Substitutions in a minibinder against a bacterial protein

The target is a bacterial pyridoxamine 5'-phosphate oxidase N-terminal domain-containing protein.

Target sequence: MTVPEELAAWVPALFDDPTRPLYAQAATVAAGGAPDVRTVHVRYVKAWDALAFAAHTSSPKWAQLKADPRLKLCFFHPRLGLQLRFEAKASLVSGAADPGVAALWSATEPWLRKEYGAKGRAPAVPGEFGAARLAVSLWDAYRVDPAHPEKNERAVHRLESGAWVPEPRTALR

Starting binder: MSNGSRAIEKLDELEDKGVMTPEDHEEIKSLLYSFFEQEGVAEEDKEKIKELLNSGDIKELKKFLENLMRKIFPDLI

This is the structural model for those sequences.
Amino acid sequence: MTVPEELAAWVPALFDDPTRPLYAQAATVAAGGAPDVRTVHVRYVKAWDALAFAAHTSSPKWAQLKADPRLKLCFFHPRLGLQLRFEAKASLVSGAADPGVAALWSATEPWLRKEYGAKGRAPAVPGEFGAARLAVSLWDAYRVDPAHPEKNERAVHRLESGAWVPEPRTALR
Amino acid sequence: MSNGSRAIEKLDELEDKGVMTPEDHEEIKSLLYSFFEQEGVAEEDKEKIKELLNSGDIKELKKFLENLMRKIFPDLI
């Protein structure tokens, strides 16, 4: 995945363990333009070089993203003093033949796999197991360095024509 | 030592003594990791987990953890 240079030192590291997803709140667009939100497990999927989360193909979030692929995610890490927000468009992917779907299923916790009706130690990818693959277009990172709590760092970058462009801080009151 | 670390140590002890299957150990360990990554978990839930670990009631521990995760995150599916 690509990130602004300012964030490259630490944002990718949040996703370097596929067994420890980020618990992020994902806001989607529901019918009539209303917001909807829930917690998802965000993981880095090497096969796609992208962040993704799993979703049941019959879930409201799957239907919402199918109708309007826009979403915003928010994650808070209390020990690091970090709030990370990012905007993305989802590409919905399913099927055991996709290596990213297979990888995401393998990273899914056994207790969650049971919710799809999985049995045994190495169950096959069920048809209802889908993924939202994320094309991130904005990073908004707010961080306090624990060693220097008097410092607050906030960086907002938007992807414009293939390049990360800082957004003016005066628009973020 | 964190409460999560103590719970994992106790779980490993139970497996070493043959109280649970390796499959149950893997499943419960995954649930404990998921549970202790969460902020704001109620003290009564933490105490119930300790009680079930101490009694060695593995079936009830697994059931309790699964139900707790479903209550906290009903929309993960």

Every structure and binding verdict here is computed, not measured.

1. Is the E66S, D75L candidate better than, worse than or tied with the starting binder? Binder E66 forms a salt bridge with target K114, while D75 touches target R38 and has a backbone hydrogen bond to K61. Result: Predicted worse, so the starting binder remains the current lead. No reliable pose emerges; losing the salt bridge may contribute.

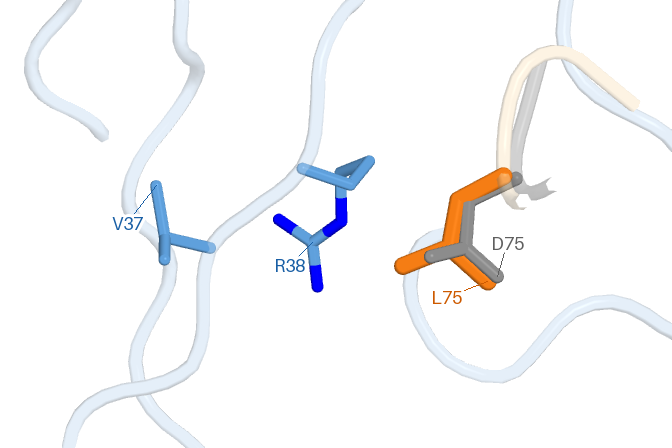
D75L is shown near target V37 and R38, with the old side chain gray, the new one orange and target residues blue. Only one of the repeated predictions is pictured each time, with dashes for its possible hydrogen bonds; a bond that most other predictions lack is treated as absent in the text.

2. Do R70K, F73N and L76I improve predicted binding? Binder R70 pairs with target E115; in the binder's tail, F73 touches target Y23 and T39, and L76 meets target V40, H41 and L112. Result: Yes, predicted binding improves, and this becomes the current lead. K70 keeps the salt bridge and reaches target W111, N73 touches W111 and hydrogen-bonds to H41, and I76 retains leucine's partners. The added contacts plausibly help.

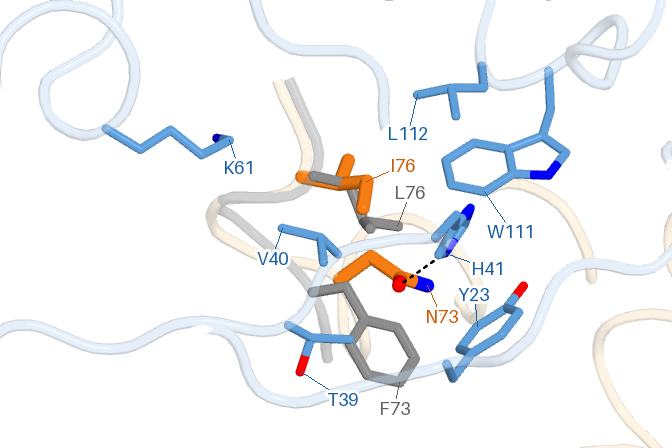
L76I and F73N appear among target Y23, T39, V40, H41, W111 and L112.

3. Do Q38F, E66P and K70R reduce modelled binding? Binder Q38, in helix 2, touches target Y23; in helix 4, E66 pairs with target K114, and K70 meets target W111 and E115. Result: Yes, predicted binding falls. Without a dependable pose, the cause is unclear.

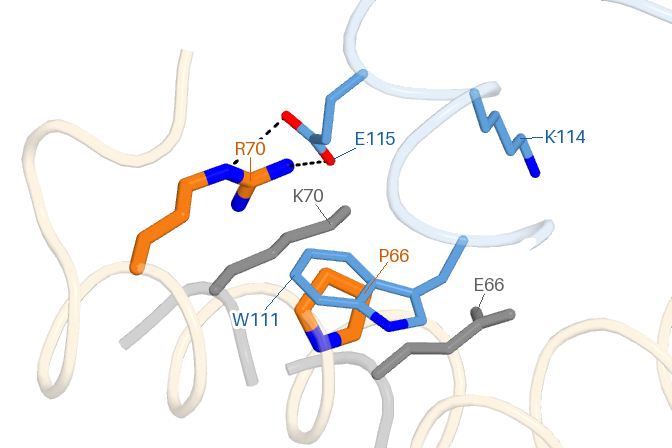
K70R and E66P are drawn with target W111, K114 and E115.

4. What is the net effect of Q38F, E66P and M69Y? Binder Q38, E66 and M69 contact target Y23, K114 and W111, respectively. Result: A predicted gain, making this the current lead. F38 touches target T39, P66 and Y69 lie against W111, and Y69 hydrogen-bonds to target H41. Candidate 3 shares Q38F and E66P, so the difference lies in adding tyrosine 69, keeping lysine 70, or both.

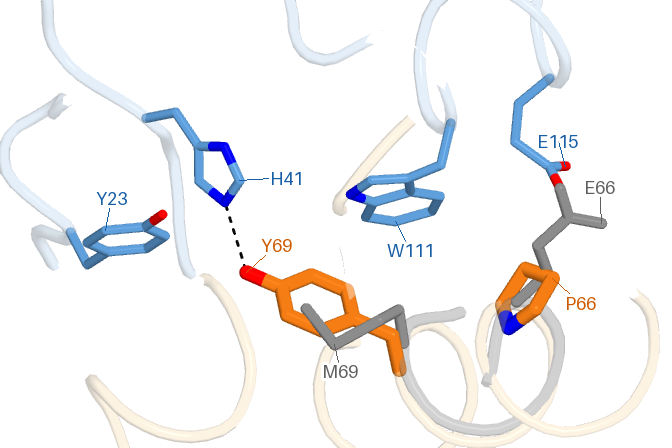
M69Y and E66P appear near target Y23, H41, W111 and E115, with the previous binder overlaid on the candidate's pose.

5. Does S30V with I76L rate as better, worse or a tie? Binder S30, in helix 2, touches target E109 and P110, and I76 now rests against target T39. Result: Predicted far worse, with no trustworthy pose. Leucine 76 fits the starting interface, so valine, which is branched and nonpolar, may be the trouble, though it is not tested alone.

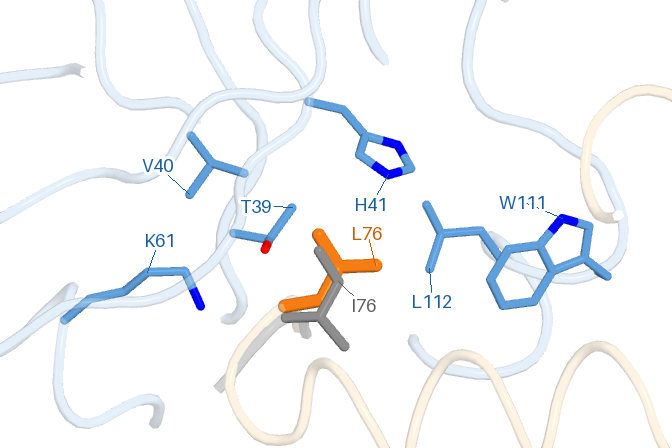
I76L is shown among target T39, V40, H41 and L112.

6. Are E23A and E27T predicted to make the binder stick better? In binder helix 2, E23 grazes target G120, while E27 touches target W111 and forms a salt bridge with K114. Result: No, predicted binding is much worse. A23 has no stable partner, and T27 only brushes target P110 and W111. A looser hold on this patch is a likely cause.

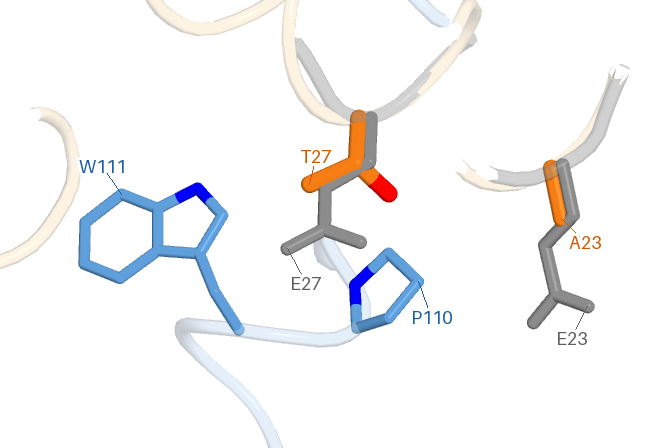
E27T and E23A appear with target P110 and W111, with the previous binder overlaid on the candidate's pose.

7. Do L31Y, Y69K and I77Y weaken computed binding? Binder L31 and Y69 touch target W111, and Y69 also bonds to target H41. The binder's terminal I77 meets target H56, K61, E115 and Y116. Result: Yes, predicted binding drops sharply, and the pose is uncertain. The larger tyrosines may crowd their sites, while lysine removes an aromatic partner for W111.

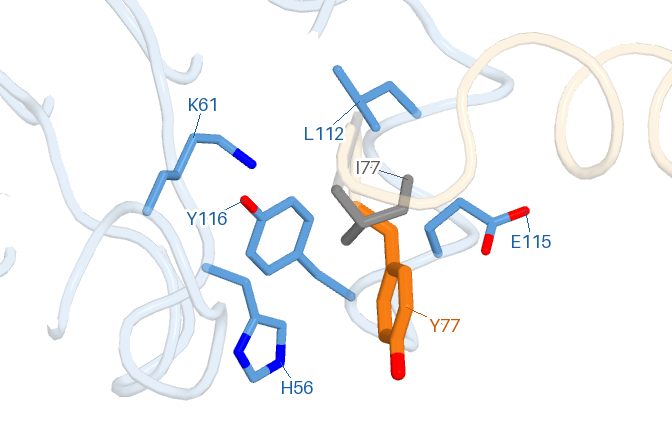
I77Y is drawn among target H56, K61, L112, E115 and Y116.

8. What is the overall effect of E27L, S30Q and E39Q? Binder E27 and loop residue E39 form salt bridges with target K114 and R79, respectively; S30 touches target E109 and P110. Result: A net loss in predicted binding. In a shifted pose, L27 touches target W111, Q30 hydrogen-bonds to the backbone of target T19, and Q39 has no lasting contact. The lost charge pairs may outweigh the gains, although binder E37 picks up R79.

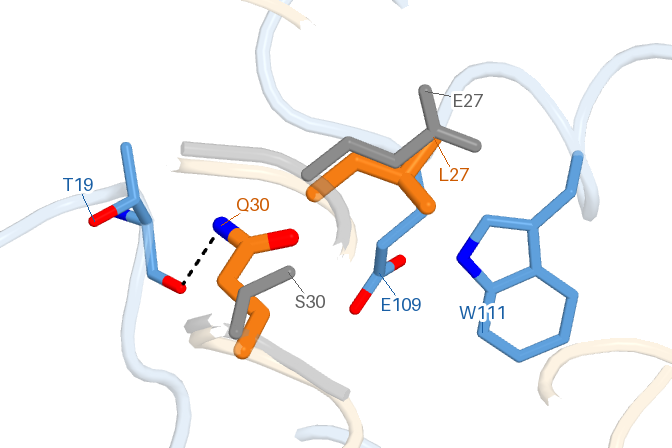
S30Q and E27L appear near target T19, E109 and W111, with the previous binder overlaid on the candidate's pose.

9. Which label fits S34W with E37D: better, worse or tie? In binder helix 2, S34 hydrogen-bonds to target Y23, and E37 touches Y23 and pairs with target R20. Result: Predicted far worse, with no reliable placement. Tryptophan may be too bulky here, and aspartate may lack glutamate's reach.

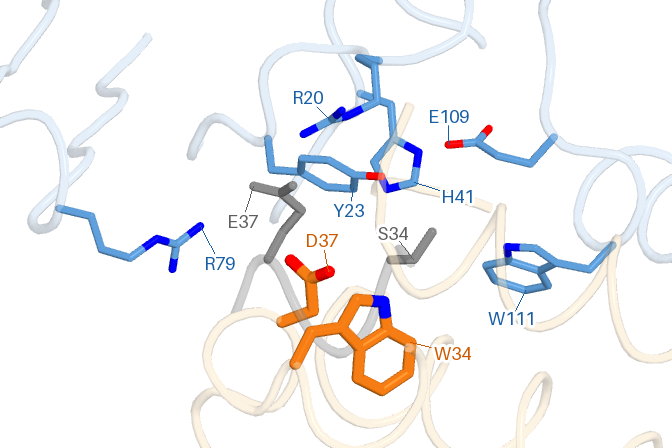
E37D and S34W are overlaid on the earlier pose near target R20, Y23, H41, R79 and W111.

10. Do E27D and E39F strengthen modelled binding? Binder E27 touches target W111 and pairs with K114, while binder E39 pairs with target R79. Result: Yes, predicted binding improves greatly, and this becomes the current lead. The pose shifts: D27 lies against target P110 and W111 and hydrogen-bonds to the W111 backbone, F39 meets target Y23 and T39, and binder Y33 gains target R20 and Y23. Aromatic packing and the backbone bond apparently outweigh the lost salt bridges, but neither substitution can be credited alone.

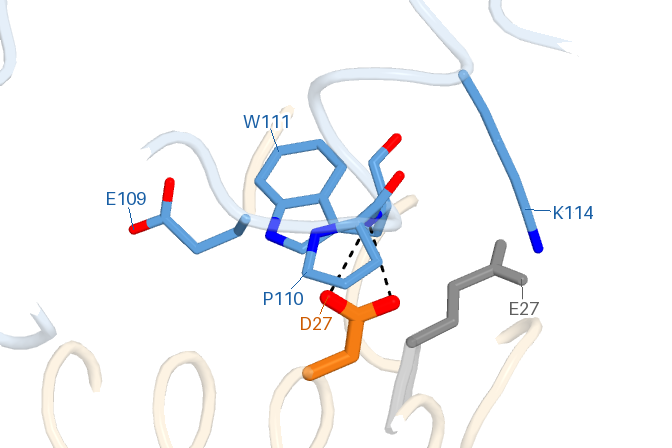
E27D is shown beside target E109, P110, W111 and K114.

11. Are E26I, Y33D and N73Q expected to reduce binding? Binder E26 touches target P110, Y33 lies against target R20 and Y23, and N73 now hydrogen-bonds to target T39. Result: Yes, predicted binding falls steeply, leaving no dependable pose. Removing the ring and lengthening the amide side chain could each spoil the fit.

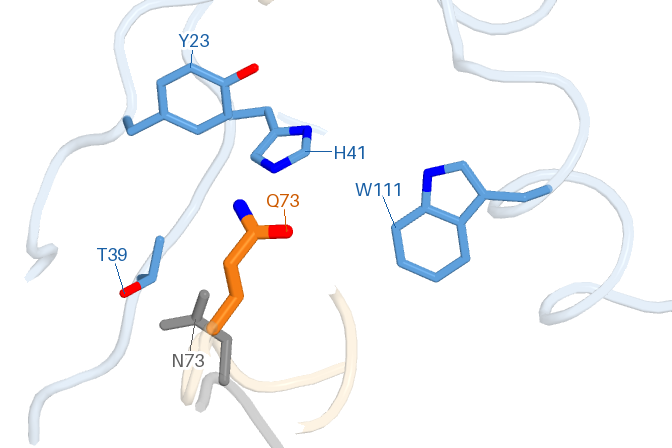
N73Q is overlaid on the earlier pose near target Y23, T39, H41 and W111.

12. What net change follows F38Y, Y69Q and K70Y? Binder F38 now nestles among target Y23, F75, H77 and P78. Binder Y69 and K70 touch target W111 and engage H41 and E115, respectively. Result: A large predicted loss, with the pose unresolved. Possible causes include burying a hydroxyl at 38, removing the ring at 69 and losing the charge at 70.

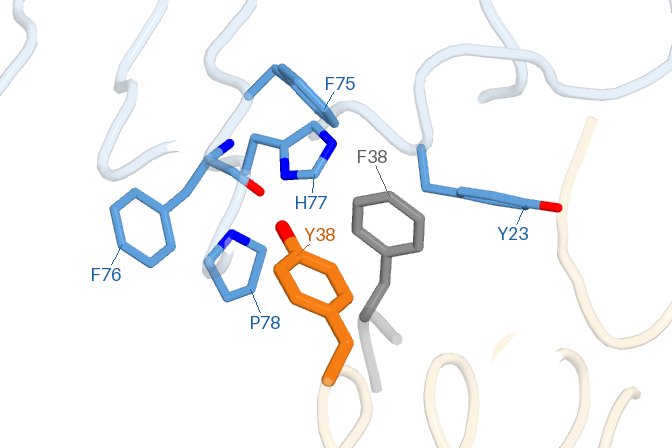
F38Y is overlaid on the earlier pose among target Y23, F75, F76, H77 and P78.

13. Is E23S with K70M better, worse or a tie? Binder E23 now touches target P110, and K70 lies against target W111 while pairing with E115. Result: Predicted far worse, without a credible pose. Methionine offers similar length but cannot form the salt bridge, which may explain part of the loss.

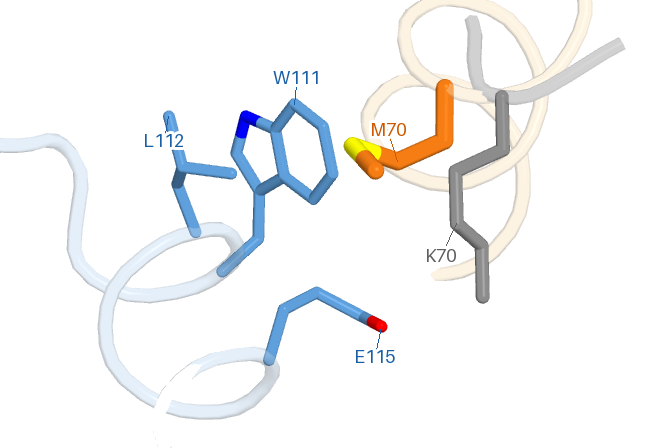
K70M is overlaid on the earlier pose beside target W111, L112 and E115.

14. Are F64L and K70R predicted to help the binder hold on? Binder F64, in helix 4, has no consistent target contact, while K70 meets target W111 and E115. Result: No, predicted binding is much worse, and the placement is uncertain. Arginine pairs with E115 in the starting binder, so charge does not explain this. Its bulk may suit the site less well, or F64L may disturb the binder's fold.

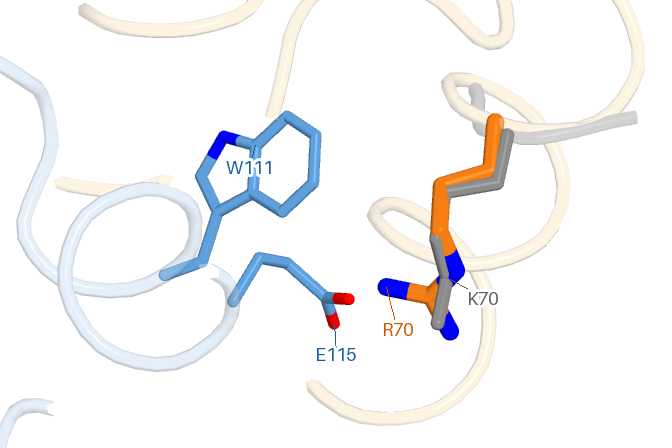
K70R is overlaid on the earlier pose next to target W111 and E115.

15. Do S2D, E26L and I77N lower predicted binding? Binder S2, in a loop, has no regular target partner, and E26 touches target P110. Binder I77 sits among target H56, L112, E115 and Y116, with backbone bonds to H56 and K61. Result: Yes, predicted binding drops heavily, and no reliable pose emerges. Polar asparagine may fill isoleucine's niche poorly, though E26L could also contribute.

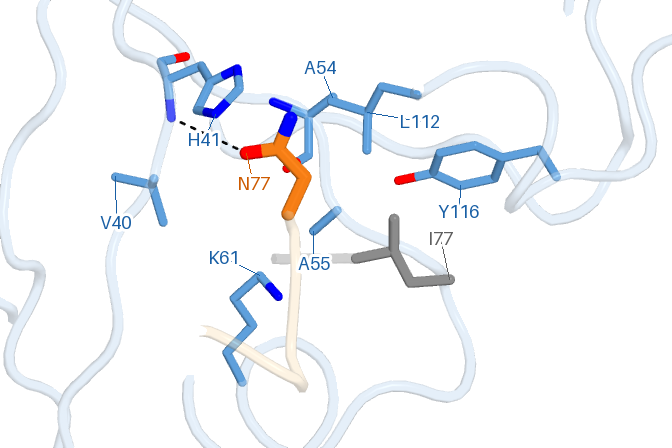
I77N is drawn among target V40, H41, A54, A55, K61, L112 and Y116.

16. What is the net effect of R6E and S30T? Binder R6, in helix 1, has no stable target contact, and S30 now only skims target Y23, E109 and W111. Result: Essentially no predicted change, so the current lead stays. E6 remains unengaged, and T30 brushes target T19, Y23 and E109. Both positions seem peripheral in this pose.

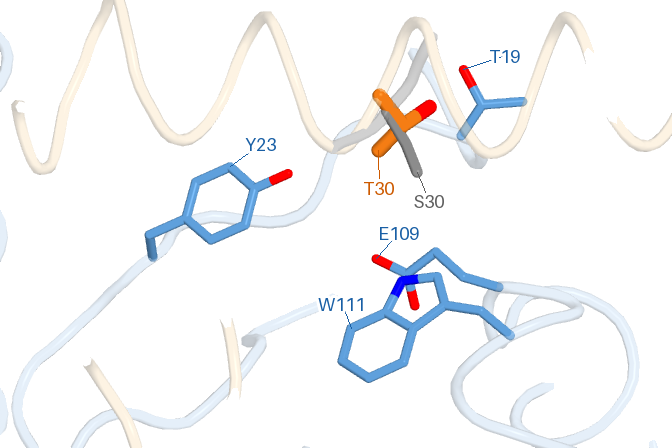
S30T appears near target T19, Y23, E109 and W111.

Candidate 10 is the best design overall, predicted to bind far better than the start. It carries E27D, Q38F, E39F, E66P, M69Y, R70K, F73N and L76I.

Final binder: MSNGSRAIEKLDELEDKGVMTPEDHEDIKSLLYSFFEFFGVAEEDKEKIKELLNSGDIKELKKFLPNLYKKINPDII

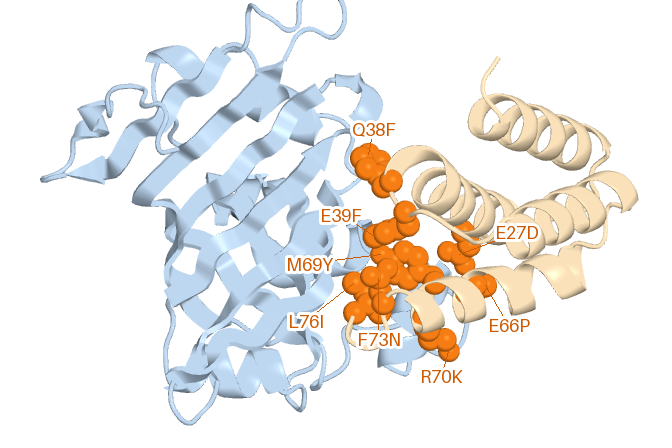
The whole final complex shows the target in pale blue, the binder in pale orange and side chains that differ from the start as orange spheres.

The predictions favor surrounding target W111 with binder D27, L31, P66, Y69 and K70. Within that group, they favor a short acid at 27 for the W111 backbone, tyrosine at 69 for target H41, and lysine at 70 for target E115. Around target Y23, they favor aromatic rings at binder positions 33, 38 and 39 and a small residue at 34, with binder E37 pairing with target R79. In the binder's tail, they favor asparagine at 73 for target T39, and isoleucines at 76 and 77 against the surface formed by target V40, H41, H56, L112 and Y116.

Candidates fare worse in the predictions when they add bulk at binder position 31 or 34, remove the ring at 33 or 69, neutralize 27, or replace K70 or I77. Because every candidate combines substitutions, these preferences for individual positions remain inferences.